User: The target is a bacterial head-tail connector protein.

Target sequence: MPIVDLETVKKHLRVFHEDEDVEIGLYRDAAESIVTQHLDREVVAVGETPSAADGIAATPAIVSAILLVTGDLYE

Starting nanobody binder: QVQLVESGGGLVQPGGSLRLSCAASRSDFRFSVVGWYRQAPGKERESVASHGINGNTNYADSVKGRFTISRDNAKNTVYLQMNSLKPEDTAVYYCTTLDVLERKFSWGQGTQVTVSS

The predicted pose of the binder on its target:
Amino acid sequence: MPIVDLETVKKHLRVFHEDEDVEIGLYRDAAESIVTQHLDREVVAVGETPSAADGIAATPAIVSAILLVTGDLYE
Amino acid sequence: QVQLVESGGGLVQPGGSLRLSCAASRSDFRFSVVGWYRQAPGKERESVASHGINGNTNYADSVKGRFTISRDNAKNTVYLQMNSLKPEDTAVYYCTTLDVLERKFSWGQGTQVTVSS
């Protein structure tokens, strides 16, 4: 389960077609790996329950970081 | 450019299993997100599964619980184990990589999976 869903990413990128959904999904997956590696703990989507004791649900700051890194990779 | 070669496709009955493999030449998966997407005739491409740099995995809802992605970085190979196959899984399956350091996508030629009685 991704932390940030594809529709949210596409809104951030201002992409309104479906032609790049596979590519954008991979950019988002890469961004999530990069951001969560720096947090050094499990991060789950808003509304999900972490499996690890020190896990957290994504905060607005974490979501923003993922979106910014996704945008950087996309460009 | 990295070359990716998919294998393991074929014809299988509903409820059957297949294991897809994707081997990369001259690549280093340690810095890549790897994944699989599929496309059936007349349909748009859809992501099936991905395996992040940190080992995290994502699956499409339609395959969750039935498909498992894995990778062997020493062999530069990614796998897709497909169980409980349905006719709706019929498609050409492509592996993909995104090297985050080089910002480069690579994709293979695809392998046909057909699920039919």

Model: Every structure described here, and every gain, loss or lack of change in binding, is computed rather than measured.

User: What happens with S50R in the binder's CDR2 and R103S in its CDR3?

Model: Computed binding goes down sharply. In the starting design, S50 hydrogen-bonds to target D29, while R103 forms a salt bridge and a backbone hydrogen bond with target D72. The variant has no reliable pose, so crowding at 50 and a lost charge pair at 103 are only possible causes. The start remains the running best.

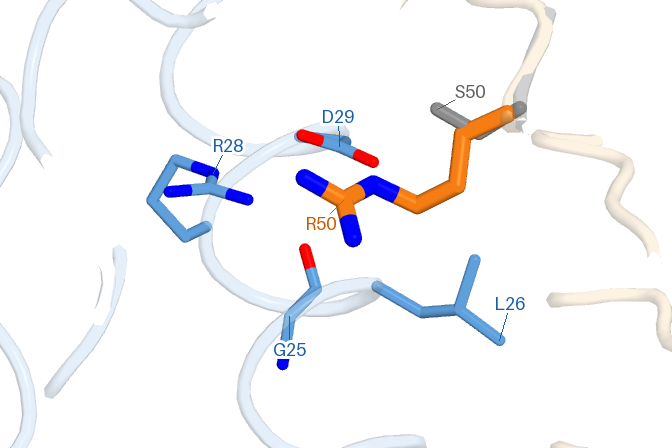
S50R is overlaid on the earlier pose near target L26 and D29, with the old side chain gray, the new one orange and target residues blue. Only one of the repeated predictions is pictured each time, with dashes for its possible hydrogen bonds; a bond that most other predictions lack is treated as absent in the text.

User: What about N58D in CDR2 with V100L in CDR3?

Model: This pair is expected to reduce affinity and is dropped. N58 hydrogen-bonds to target D29 and the M1 backbone and rests against P2, while V100 grazes target A30 and L73. The new contacts are uncertain, but an aspartate at 58 might repel D29.

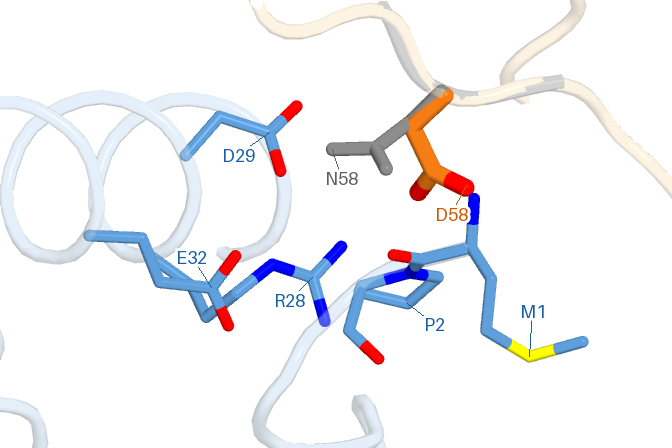
N58D is overlaid on the earlier pose near target M1, P2 and D29.

User: And V100I together with R103S?

Model: Computed binding goes down, so the start stays. Isoleucine adds just one carbon at 100, whereas serine cannot reproduce the salt bridge from R103 to target D72. That loss is a plausible cause, though the variant cannot be placed with confidence.

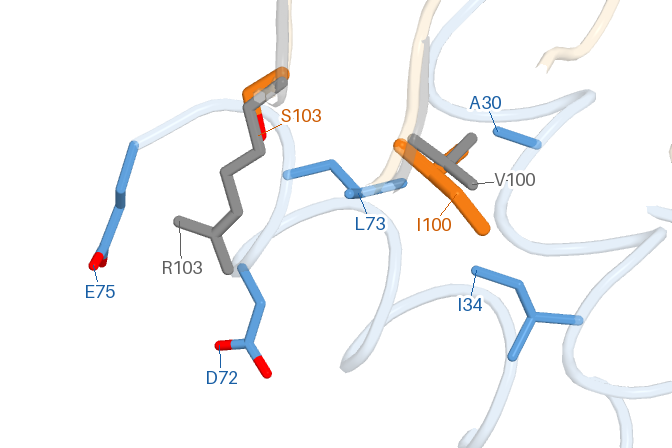
R103S and V100I are shown with target A30, I34, D72 and L73.

User: How do N54V in CDR2 and F105M in CDR3 fare?

Model: Computed binding goes up. V54 gives up asparagine's hydrogen bond to the backbone of target S33, but lies against both S33 and Q37, and binder I53 gains packing with S33. M105 covers target E23, L26 and Y27, as phenylalanine did. Better packing around S33 may help, although neither swap is tested alone. Both enter the running best.

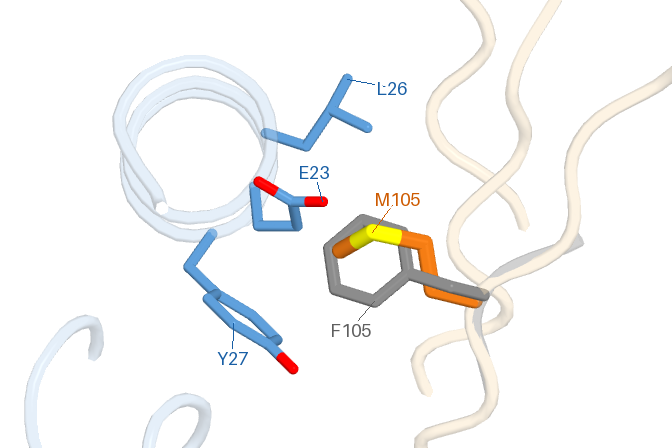
F105M is shown with target E23, L26 and Y27.

User: What comes of V33Y in CDR1 plus N58W?

Model: A large drop in affinity is predicted, and neither swap is kept. Binder V33 sits against target D29 and A30, and N58 touches target M1 and P2 while hydrogen-bonding to D29. No dependable pose emerges, but two big aromatic rings may not fit so close to the target helix.

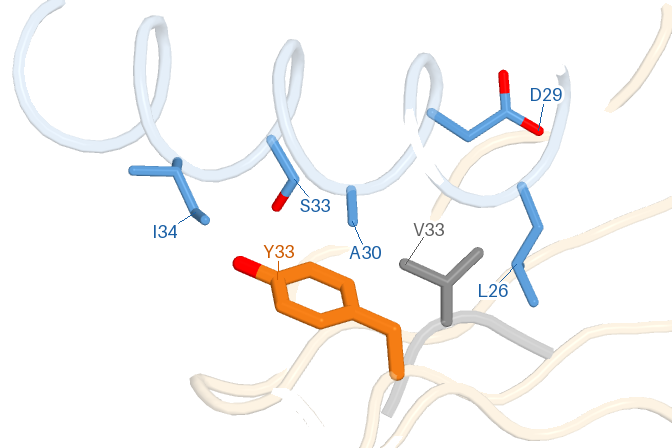
V33Y is shown with target L26, D29, A30 and S33.

User: Suppose V100I is combined with M105R?

Model: That is expected to enhance affinity, and it becomes the running best. Where V100 only brushed target A30, I100 nestles against A30, S33 and I34. R105 keeps methionine's contact with target L26, and replaces its other packing with a salt bridge to E23 and a hydrogen bond to Y27. Arginine's hydrocarbon stem and charged tip seem well suited to this mixed patch.

The pose also shifts. Binder V33 reaches target L26, Y37 trades target V22 for a hydrogen bond to E23, S47 picks up V22, and R45 loses its contacts with target D19 and V22. The gain cannot be assigned to one swap, but it suggests that R103S was the liability in the earlier pairing with V100I.

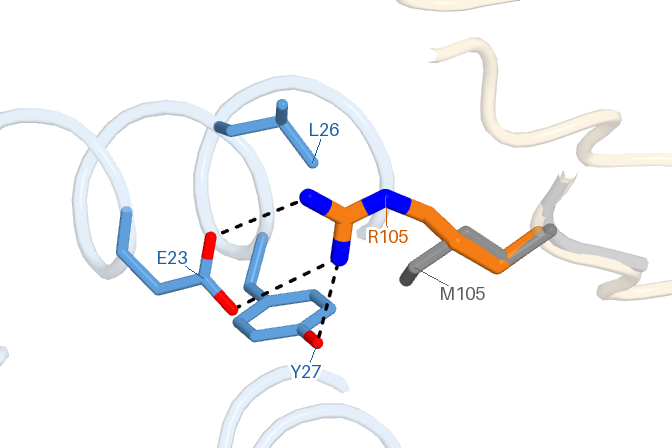
M105R is shown with target E23, L26 and Y27, with the old binder overlaid on the new pose.

User: What do S50K and the CDR3 swap L98Y do?

Model: They send computed binding far down, leaving the running best unchanged. S50 now lies against target L26, and L98 sits among target L26, Y27, A30 and L73. That largely hydrophobic patch appears to suit leucine. Either larger replacement could overfill its space, though there is no trustworthy pose to check.

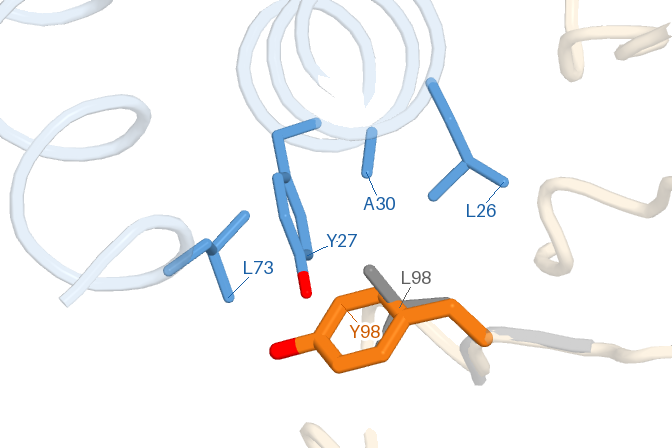
L98Y is overlaid on the earlier pose among target L26, Y27, A30 and L73.

User: How about V34N in CDR1 with S50Q?

Model: Predicted affinity falls steeply, and the variant is discarded. Binder V34 only skims target L26, which S50 contacts directly, and the new arrangement is unresolved. Glutamine, like arginine and lysine, is much longer than serine, hinting at a size limit at 50. V34N could also disturb the nanobody's own packing.

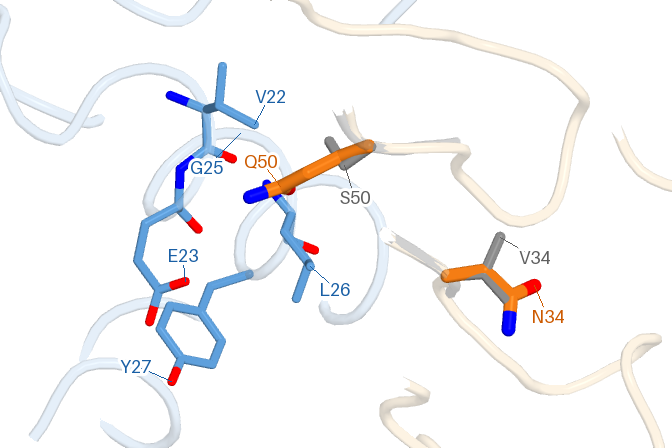
S50Q and V34N are overlaid on the earlier pose near target V22, E23 and L26.

User: What is the effect of G52R in CDR2 with R103L?

Model: Computed binding goes down by a wide margin, so the running best holds. G52 lies at the edge of contact with target D29. R103 leans on target I34 and L73 and pairs with D72. Leucine cannot supply that charge, and arginine may be too large at 52, but without a credible pose both remain inferences.

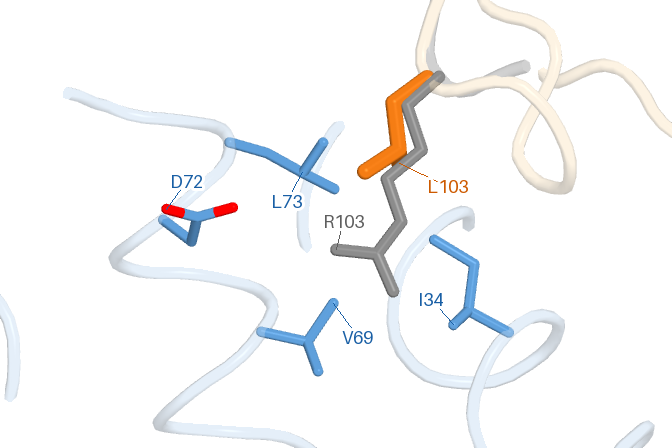
R103L is overlaid on the earlier pose near target I34, V69, D72 and L73.

User: And G52A with E102D in CDR3?

Model: Computed binding goes up, and both swaps join the running best. Alanine's methyl group settles against target D29, which glycine hardly reached. Position 102 has no lasting target contact with either side chain, and binder N56 loses its contacts with target M1 and P2. Filling a small gap at 52 is a possible explanation, but E102D may contribute.

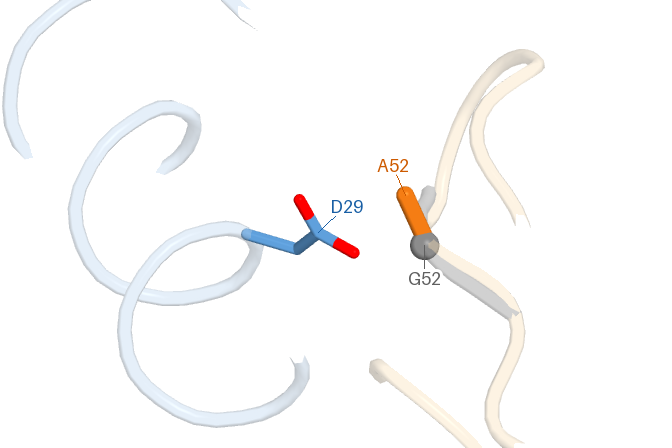
G52A is shown with target D29.

User: What if V54N is paired with D99S in CDR3?

Model: Predicted affinity is essentially unchanged, and the running best stays. In the current pose, neither position holds a steady contact with the target before or after the swaps, which fits the neutral result.

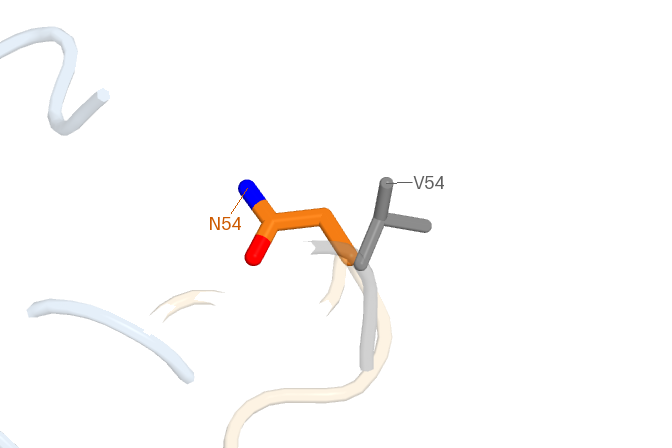
V54N is shown with no target residue close enough to draw.

User: How does A52G with I100V compare?

Model: It is expected to reduce affinity and is not adopted. Glycine loses most of the contact with target D29, and valine keeps target A30 and I34 but no longer reaches S33. Binder R105 also loses its salt bridge to target E23, although N56 regains target M1 and P2. Trimming both side chains probably loosens the fit along the helix.

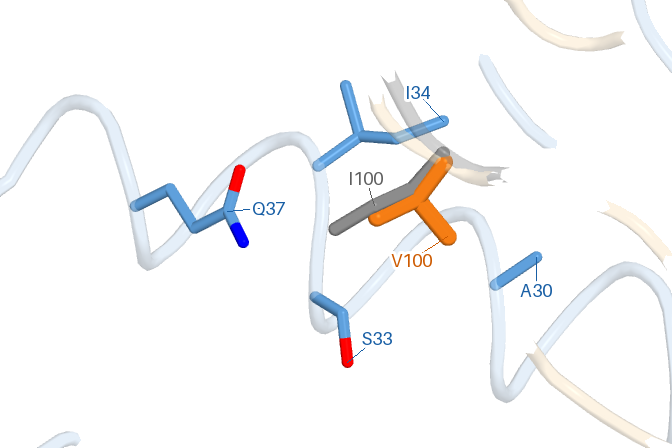
I100V is shown with target A30, S33, I34 and Q37.

User: And A52G with D99S?

Model: Computed binding stays about level, so the running best is retained. Contact with target D29 again fades at 52 as N56 recovers target M1 and P2. Binder L98 loses target A30, and R103 loses its salt bridge to D72, yet these losses carry no evident net cost. The comparison points to I100V as the likelier cause of the previous decline, and suggests that neither the methyl at 52 nor that salt bridge is essential.

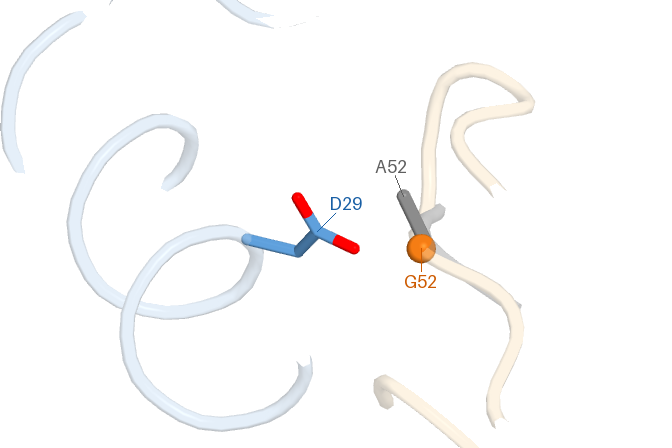
A52G is shown with target D29.

User: What about A52Y and Y59E, both in CDR2?

Model: They are expected to reduce affinity greatly, and both are left behind. A52 sits directly against target D29, while Y59 has only glancing contact with target V22. The prediction settles on no clear pose. Tyrosine may collide with the helix, and glutamate adds negative charge near an already acidic surface.

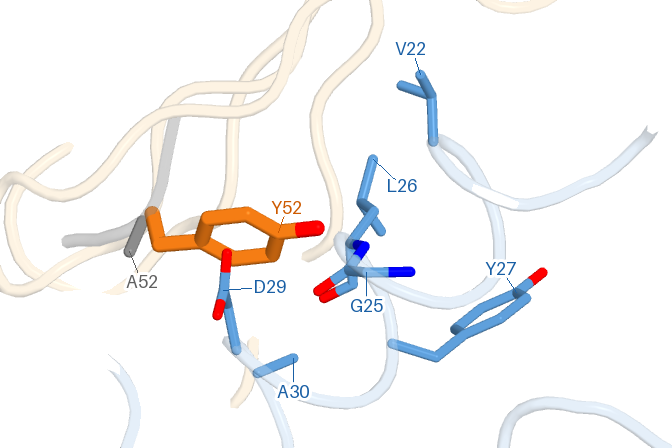
A52Y is overlaid on the earlier pose near target G25, L26 and D29.

User: What happens with Y59R and L98D?

Model: Computed binding drops heavily, and the running best stands. Y59 is marginal to the interface, whereas L98 engages target L26, Y27, A30 and L73. Burying an aspartate there would probably be costly, making L98D the stronger suspect, though the variant's placement is uncertain.

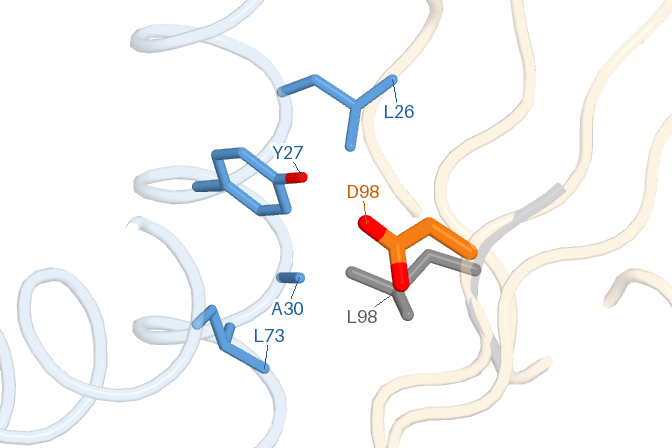
L98D is overlaid on the earlier pose among target L26, Y27, A30 and L73.

User: How do the neighboring swaps A52L and I53V fare?

Model: Predicted affinity is much lower, so neither is carried forward. I53 only grazes target S33, while A52 already meets target D29. No reliable pose is available, but leucine joins arginine and tyrosine as large residues at 52 in variants that fare badly, suggesting a lack of room.

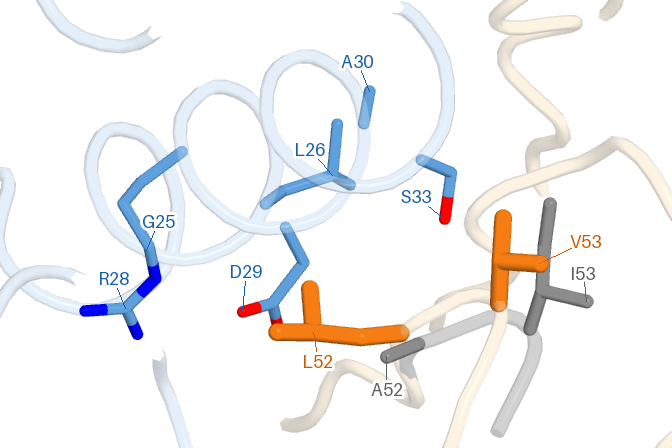
A52L and I53V are overlaid on the earlier pose near target D29, A30 and S33.

User: What does V54T with N58E give?

Model: Computed binding goes down, and the variant is set aside. T54 lightly touches target S33, where valine made no steady contact. E58 keeps target V22 and gains a salt bridge to R28, but loses asparagine's packing with G25 and its hydrogen bond to D29. As with N58D, an acid near D29 may be a poor trade for a neutral hydrogen-bond donor.

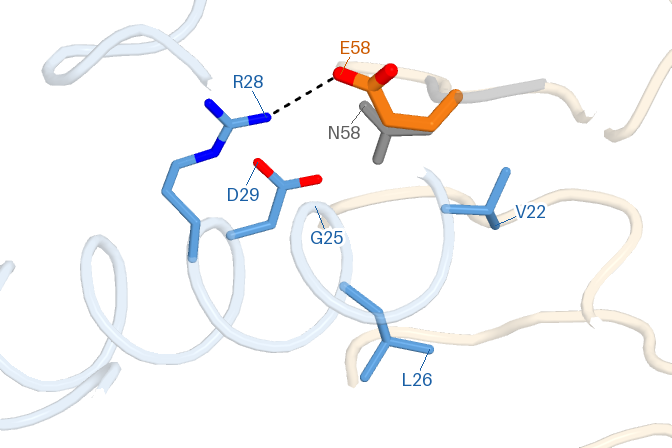
N58E is shown with target V22, G25, R28 and D29.

User: Which design is best overall, and what does this target want from a binder?

Model: The best carries G52A, N54V, V100I, E102D and F105R. Its computed binding is far above the start's, and its interface is predicted with moderate confidence.

Final sequence: QVQLVESGGGLVQPGGSLRLSCAASRSDFRFSVVGWYRQAPGKERESVASHAIVGNTNYADSVKGRFTISRDNAKNTVYLQMNSLKPEDTAVYYCTTLDILDRKRSWGQGTQVTVSS

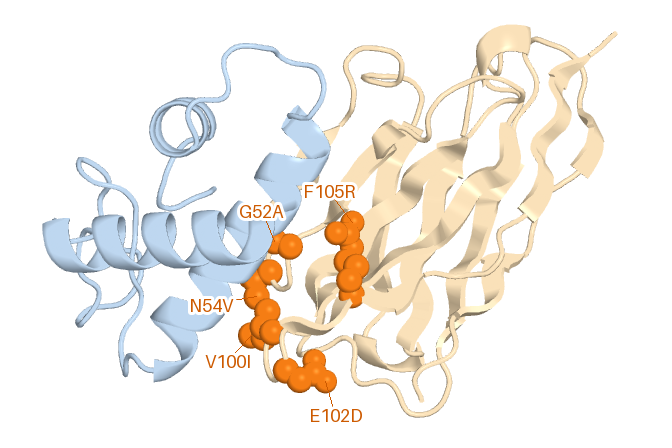
The final complex is shown with the target pale blue, the binder pale orange and side chains that differ from the start as orange spheres.

The predictions favor aliphatic side chains over the target's helical patch of L26, Y27, A30, I34 and L73, supplied by binder V33, L98 and I100. Beside these, they favor arginines that both pack and meet an acid: R105 at target E23 and R103 at target D72.

In CDR2, they favor small residues close to the helix, with serine at 50 and alanine or glycine at 52, and neutral donors at N56 and N58 to hydrogen-bond with target D29. Binder positions 54, 99 and 102 lack steady contacts and appear more tolerant.

Because the swaps come in pairs, individual penalties are inferred. Still, the predictions argue against bulk at binder positions 33, 50 and 52, an acid or tryptophan at 58, aspartate or tyrosine at 98, shortening I100, and replacing R103 with serine or leucine.